A minibinder against a predicted Bacillota sulfurylase small subunit

The target was the predicted sulfurylase small subunit of molybdopterin cytosine dinucleotide biosynthesis from Bacillota.

Target sequence: MDRLILQRVCELQAKGEPFALITILSTKGSTPRKAGAVMLMERIGRTVGTIGGGCGEAEVKQRALLAMDEQTSCIHRVNMVNDVAAEEGMVCGGSMEVFIQVFAGFPCQ

Starting binder: DIEDLFDFEGIMKAIKKAKKLKKNDPEKYEEMLKKIQDKAKKKDKLIKVKIIIVLDKIKFLAKQ

Here is the predicted structure of the unmutated complex.
Amino acid sequence: MDRLILQRVCELQAKGEPFALITILSTKGSTPRKAGAVMLMERIGRTVGTIGGGCGEAEVKQRALLAMDEQTSCIHRVNMVNDVAAEEGMVCGGSMEVFIQVFAGFPCQ
Amino acid sequence: DIEDLFDFEGIMKAIKKAKKLKKNDPEKYEEMLKKIQDKAKKKDKLIKVKIIIVLDKIKFLAKQ
């Protein structure tokens, strides 16, 4: 786990602010990042790290905002399409399963 | 033992072990969690934070 992510977690916990840590648990097919990649997301939308960018990451960010508002950690699966394969007459879909780990910002945990 | 939790593969192995223990031997499951917590208390701030995050992952994913 990136030192910058850990430092930001410390800051957010000290402020009592909500955040999510997103970890890729598994992947299938062609994906920009592999299992073990971590991204921190603040409730305001700011991130540290990445899980690969693009539409897949955007979908996970939206789910993480909802998860933070619900104060509930979850597992989410994303399907992605590789446009390069479409140019060669093949369409390949990659997918990833992510753990969205929510920290609610309350001091009671 | 605690150093195994510094990478993803070690964390996933710990989750698998925790899942088995929670089902088969809940007392040893709780001992596993307490040992990790106790070892983390002796570490610097960033490692403590990392271990807290990992313990929360283990607890959540062992229920699945």

Every structure and every effect on binding described here was computed rather than measured.

Mutant 1. Valine went in place of binder Lys57, in helix 4, which had hydrogen-bonded to target Thr23 and lain against Phe99 and Gln101. The model said this greatly weakened the interface, and the starting design remained the incumbent, the best so far. Valine kept only Phe99, and binder Asp56 lost its hydrogen bond to Gln101. Beta-branched side chains sit poorly in helices, so valine may have disturbed its neighbours.

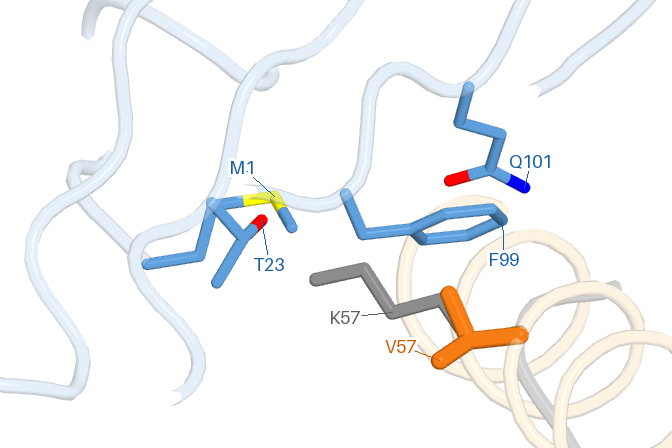
Valine in place of binder Lys57 near target Thr23, Phe99 and Gln101, with the old side chain gray, the new one orange and target residues blue. Each close-up shows one of several predicted models, with close polar atoms joined by dashes; the text follows the consensus of the predictions, so the two can differ.

Mutant 2. Lysine went in place of binder Phe8, alanine in place of Lys45 and tyrosine in place of Ile53. Phe8, in helix 2, had covered target Thr23, Leu25, Ala35 and Gly36, while Lys45 had touched Cys10. Ile53 had nestled among target Met1, Val9, Leu21 and Phe103, its backbone hydrogen-bonded to Gln101. Predicted binding fell far below the incumbent's. The binder could not be placed reliably, perhaps because charge and bulk had entered hydrophobic sites.

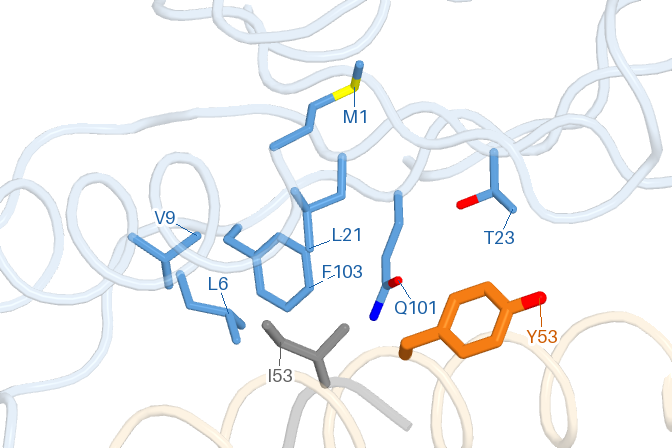
Tyrosine in place of binder Ile53, with target Met1, Val9, Leu21 and Phe103.

Mutant 3. Asparagine went in place of binder Ile53, threonine in place of Lys57 and tryptophan in place of Phe60. These successive turns of helix 4 had met target Leu21, Thr23 and Phe99, among others, with Phe60 also touching Ser73. With these included, the binder was expected to underperform the incumbent badly. Its position was again uncertain. Asparagine and threonine both favor helices weakly, but no single substitution could be blamed.

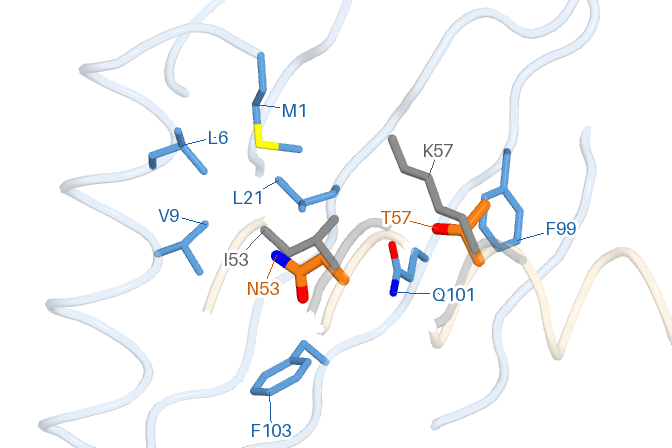
Asparagine in place of binder Ile53 and threonine in place of Lys57, with target Leu21, Phe99, Gln101 and Phe103.

Mutant 4. Glutamate went in place of binder Lys50, which had rested on Leu6 in a target helix. Carrying it, the binder was predicted to bind better, and it became the incumbent. Glu50 kept Leu6 and added a hydrogen bond to the backbone of target Met1, although binder Val49 lost contact with Val9. A carboxylate can accept a hydrogen bond where lysine cannot, which probably suited the start of the target chain.

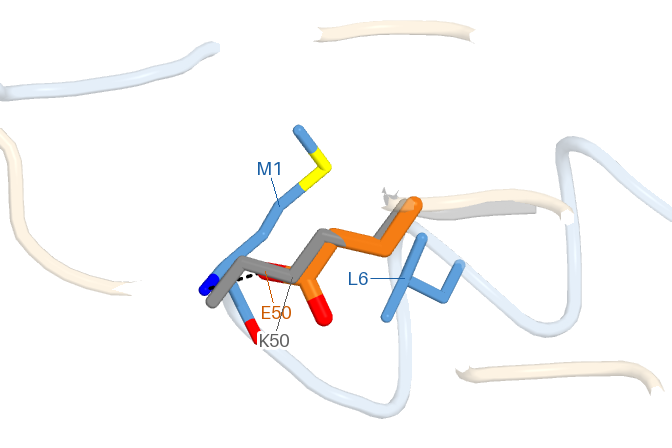
Glutamate in place of binder Lys50, with target Met1 and Leu6.

Mutant 5. Glutamate went in place of both binder Asp38 and Leu46, and arginine in place of Lys48. Only Leu46 had steadily touched the target, at Leu6. Predicted binding was essentially unchanged, and the incumbent stayed. Glu46 only grazed target Leu6 and Cys10, the other new residues stayed clear, and binder Ile53 lost Val9. Position 46 seemed peripheral enough to tolerate a charge.

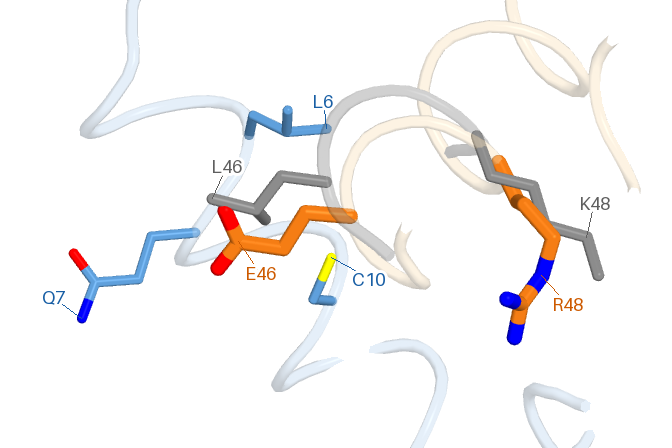
Glutamate in place of binder Leu46 and arginine in place of Lys48, with target Leu6, Gln7 and Cys10.

Mutant 6. Arginine went in place of binder Lys23, a helix 2 residue with no lasting target contact. The computed outcome was no real change in binding, so it was not kept. Arginine preserved the charge and also stayed off the interface. Binder Ile53 again lost target Val9, suggesting that this contact was dispensable.

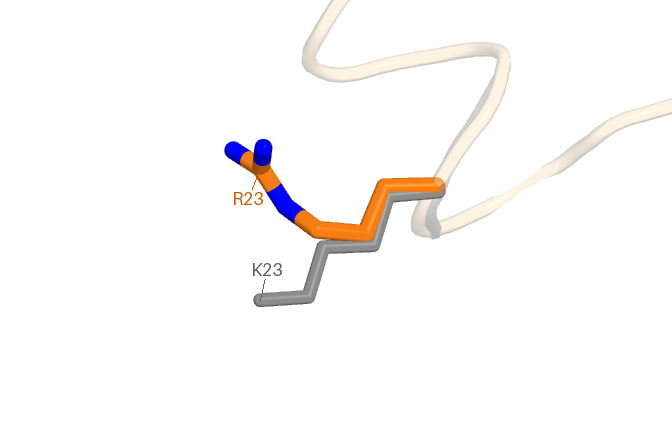
Arginine in place of binder Lys23, with no target residue close enough to draw.

Mutant 7. Valine went in place of binder Leu61, which had lain across the target's strands at Leu25, Ile75 and Phe99. The model said this severely weakened the interface relative to the incumbent. No dependable binding arrangement emerged. Valine is still hydrophobic, so its shorter reach or poorer fit to a helix was the likely problem.

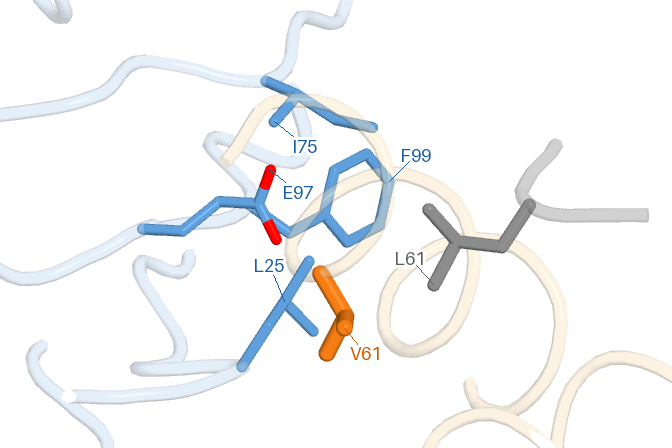
Valine in place of binder Leu61, laid onto the earlier design's pose, with target Leu25, Ile75 and Phe99.

Mutant 8. Serine went in place of binder Phe8, methionine in place of Leu46 and tyrosine in place of Phe60. The old residues had touched, respectively, the target patch from Thr23 to Gly36, Leu6, and Ser73 with Phe99. Predicted binding was down against the incumbent. Ser8 kept only Gly36, hydrogen-bonding to its backbone, while binder Met12 took up Leu25 and Ala35. Met46 added target Gln7 and Cys10, Tyr60 added Ile75 and a hydrogen bond to the Ser73 backbone, and binder Phe6 paired its backbone with target Met1. These gains apparently did not offset the losses, which included the Phe8 ring and binder Asp56's bond to Gln101.

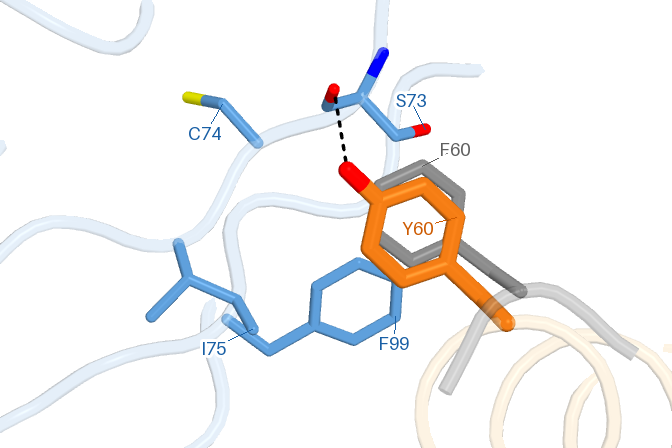
Tyrosine in place of binder Phe60, with target Ser73, Ile75 and Phe99.

Mutant 9. Glutamine went in place of binder Phe8, and alanine in place of both Leu46 and Lys57. Phe8 had covered the target patch around Leu25, Leu46 had touched Leu6, and Lys57 had bonded to Thr23. With these included, the binder was expected to trail the incumbent by a wide margin. Gln8 held no steady contact, Ala46 only brushed target Leu6 and Cys10, and Ala57 kept just Phe99. Binder Met12 reached Leu25 but seemed a poor replacement for an aromatic ring.

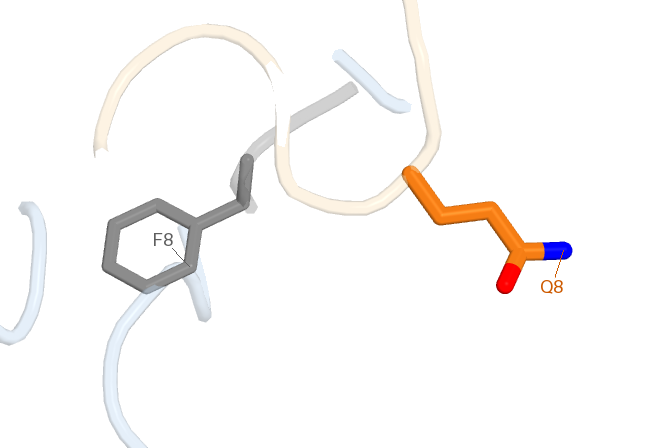
Glutamine in place of binder Phe8, with the old binder laid onto the new pose and no target residue close enough to draw.

Mutant 10. Methionine went in place of binder Lys57, the contact for target Thr23, Phe99 and Gln101. Carrying it, the binder was predicted to bind like the incumbent, which stayed. Met57 touched only Phe99, and binder Phe60 gained Ile75. The hydrogen bond to Thr23 therefore looked unnecessary, given a side chain comfortable in a helix.

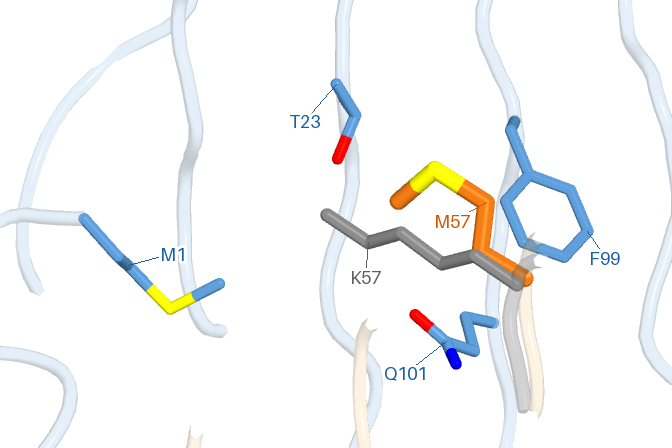
Methionine in place of binder Lys57, with target Thr23, Phe99 and Gln101.

Mutant 11. Leucine went in place of binder Phe8, glutamine in place of Asp56 and histidine in place of Lys57. Phe8 had lain over target Leu25 and its neighbours, while Asp56 and Lys57 had bonded to Gln101 and Thr23. Against the incumbent, these were predicted to leave a far poorer binder. The model found no trustworthy placement, so their separate effects remained unknown.

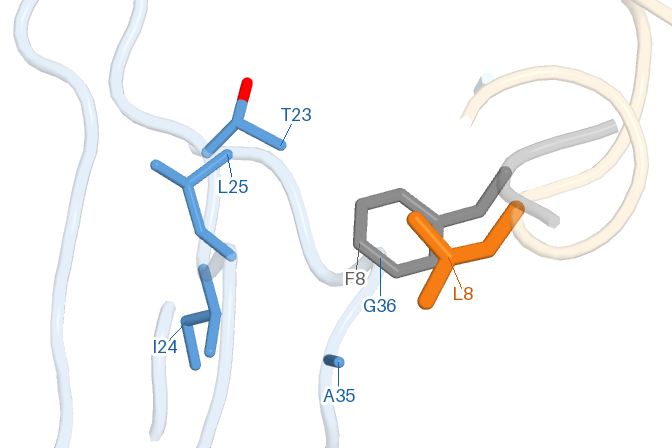
Leucine in place of binder Phe8, with target Thr23, Leu25, Ala35 and Gly36.

Mutant 12. Alanine alone went in place of binder Lys57, which had reached target Thr23, Phe99 and Gln101. The computed outcome was no real change in binding, and the incumbent stayed. Ala57 still touched Phe99. Alanine and methionine both favor helices, so valine's cost, though seen before Glu50 was present, probably reflected its branching. This also pointed to position 8 or 46 as the trouble in mutant 9.

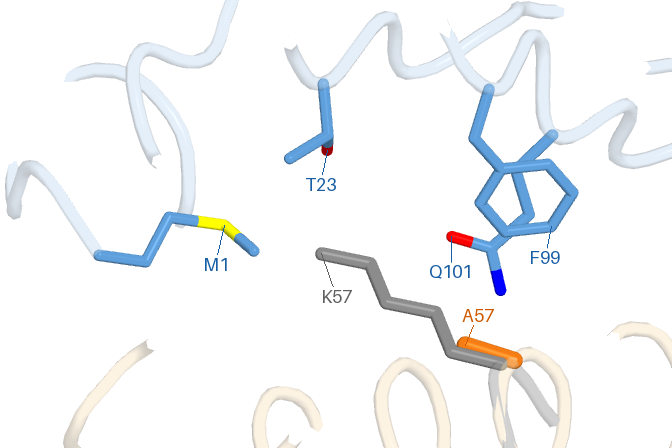
Alanine in place of binder Lys57, with target Thr23, Phe99 and Gln101.

Mutant 13. Glutamine went in place of binder Phe8, and phenylalanine in place of both Leu46 and Glu50. Phe8 had covered the target's Leu25 patch, the other two had touched Leu6, and Glu50 had bonded to Met1. The model said these left the interface much weaker than the incumbent's. Gln8 retained only Gly36. Phe46 met target Gln7 and Cys10, and Phe50 met Met1 and Leu6 without the hydrogen bond. The added rings apparently could not repay what positions 8 and 50 had lost.

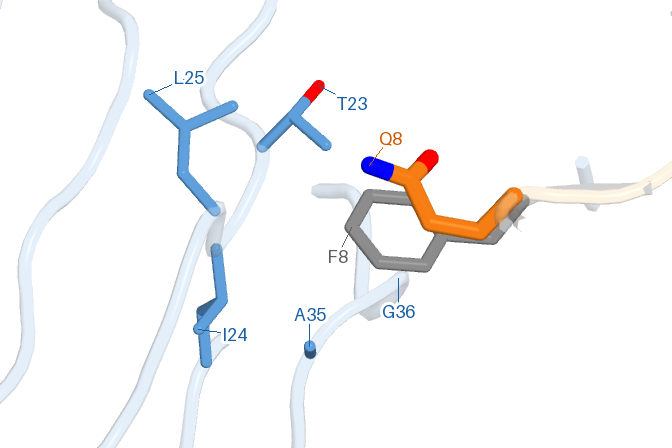
Glutamine in place of binder Phe8, with target Thr23, Leu25, Ala35 and Gly36.

Mutant 14. Methionine went in place of binder Ile53, which had sat among target Met1, Val9, Leu21 and Phe103. Predicted binding was down against the incumbent. Met53 lost target Met1 but kept the rest, including the backbone bond to Gln101. The pocket seemed to prefer isoleucine's compact shape to a flexible chain of similar hydrophobicity.

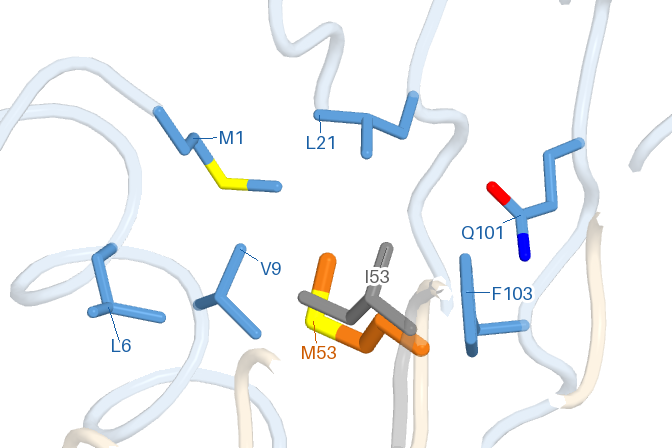
Methionine in place of binder Ile53, with target Met1, Val9, Leu21 and Phe103.

Mutant 15. Tyrosine went in place of binder Lys22, glutamate in place of Leu46 and methionine in place of Lys57. Lys22 had no steady target contact, Leu46 had touched Leu6, and Lys57 had met Thr23, Phe99 and Gln101. With these included, the binder was expected to outbind the incumbent, and all three were carried forward. Tyr22 stayed off the target, Glu46 skimmed Arg3, Leu6 and Cys10, and Met57 lay on Phe99. Glu46 might have benefited from the positive charge of target Arg3, but it and Met57 had each appeared in neutral mutants, and the contacts did not explain the gain.

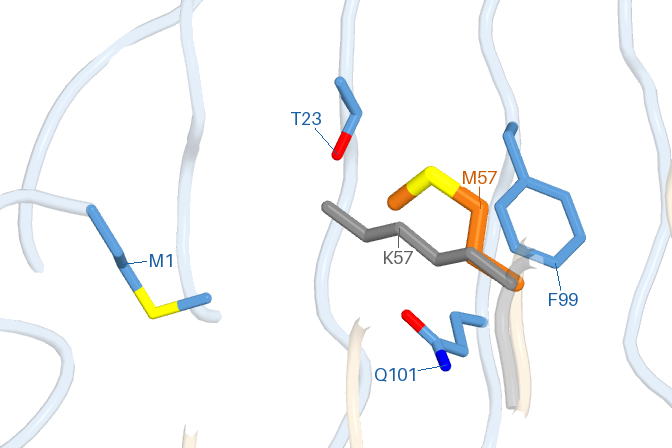
Methionine in place of binder Lys57, with target Thr23, Phe99 and Gln101.

Mutant 16. Tyrosine went in place of both binder Glu46 and Ile53, and leucine in place of Val49. Glu46 had skimmed the target helix, Val49 had touched its Leu6 and Cys10, and Ile53 had met Met1, Leu21 and Phe103. Carrying these, the binder was predicted to bind far worse than the incumbent. Tyr46 lay more fully against that helix, Leu49 exchanged Cys10 for Val9, and Tyr53 bonded to target Thr23 but left Phe103. Binder Phe8 lost Thr23, Glu50 lost Leu6 and Leu61 lost Phe99, suggesting that the combined bulk had shifted the binder.

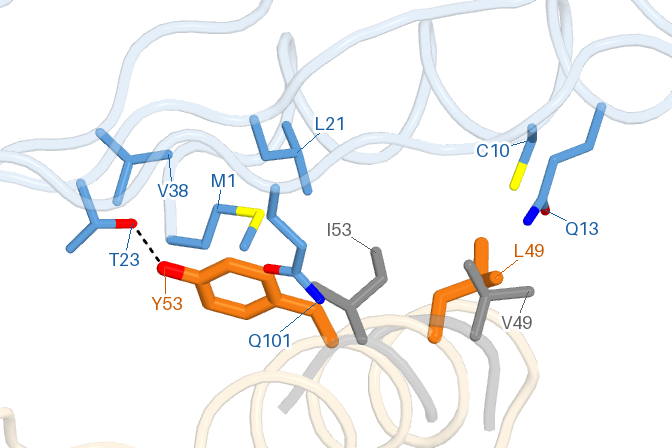
Tyrosine in place of binder Ile53 and leucine in place of Val49, with target Cys10, Leu21, Thr23 and Gln101.

The best design was mutant 15, carrying Tyr22, Glu46, Glu50 and Met57. It was predicted to bind far better than the starting design, with a confidently modelled interface.

Final binder: DIEDLFDFEGIMKAIKKAKKLYKNDPEKYEEMLKKIQDKAKKKDKEIKVEIIIVLDMIKFLAKQ

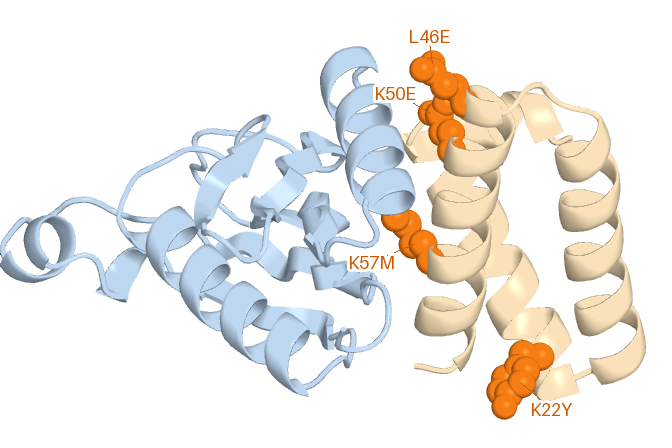
The final complex, with the target pale blue, the binder pale orange and side chains that differ from the start as orange spheres.

The predictions favored well-fitted hydrophobic side chains at the centre of the interface: binder Ile53 against target Met1, Leu21 and Phe103, Leu61 across Leu25, Ile75 and Phe99, and Phe8 over Thr23, Leu25, Ala35 and Gly36. Every mutant lacking Phe8 fared worse, though it was never replaced alone. Binder Val49, Phe60 and Asp56, the last bonded to target Gln101, were retained but likewise never tested singly. The only gain traced to one substitution came from Glu50, which bonded to the target's Met1 backbone.

Binder position 57 accepted lysine, methionine or alanine, and position 46 tolerated glutamate. The predictions disfavored valine at 57 or 61, methionine at 53, and combinations that removed the Phe8 ring or put tyrosine or asparagine at 53. New peripheral contacts did not rescue mutants that had disturbed these central positions.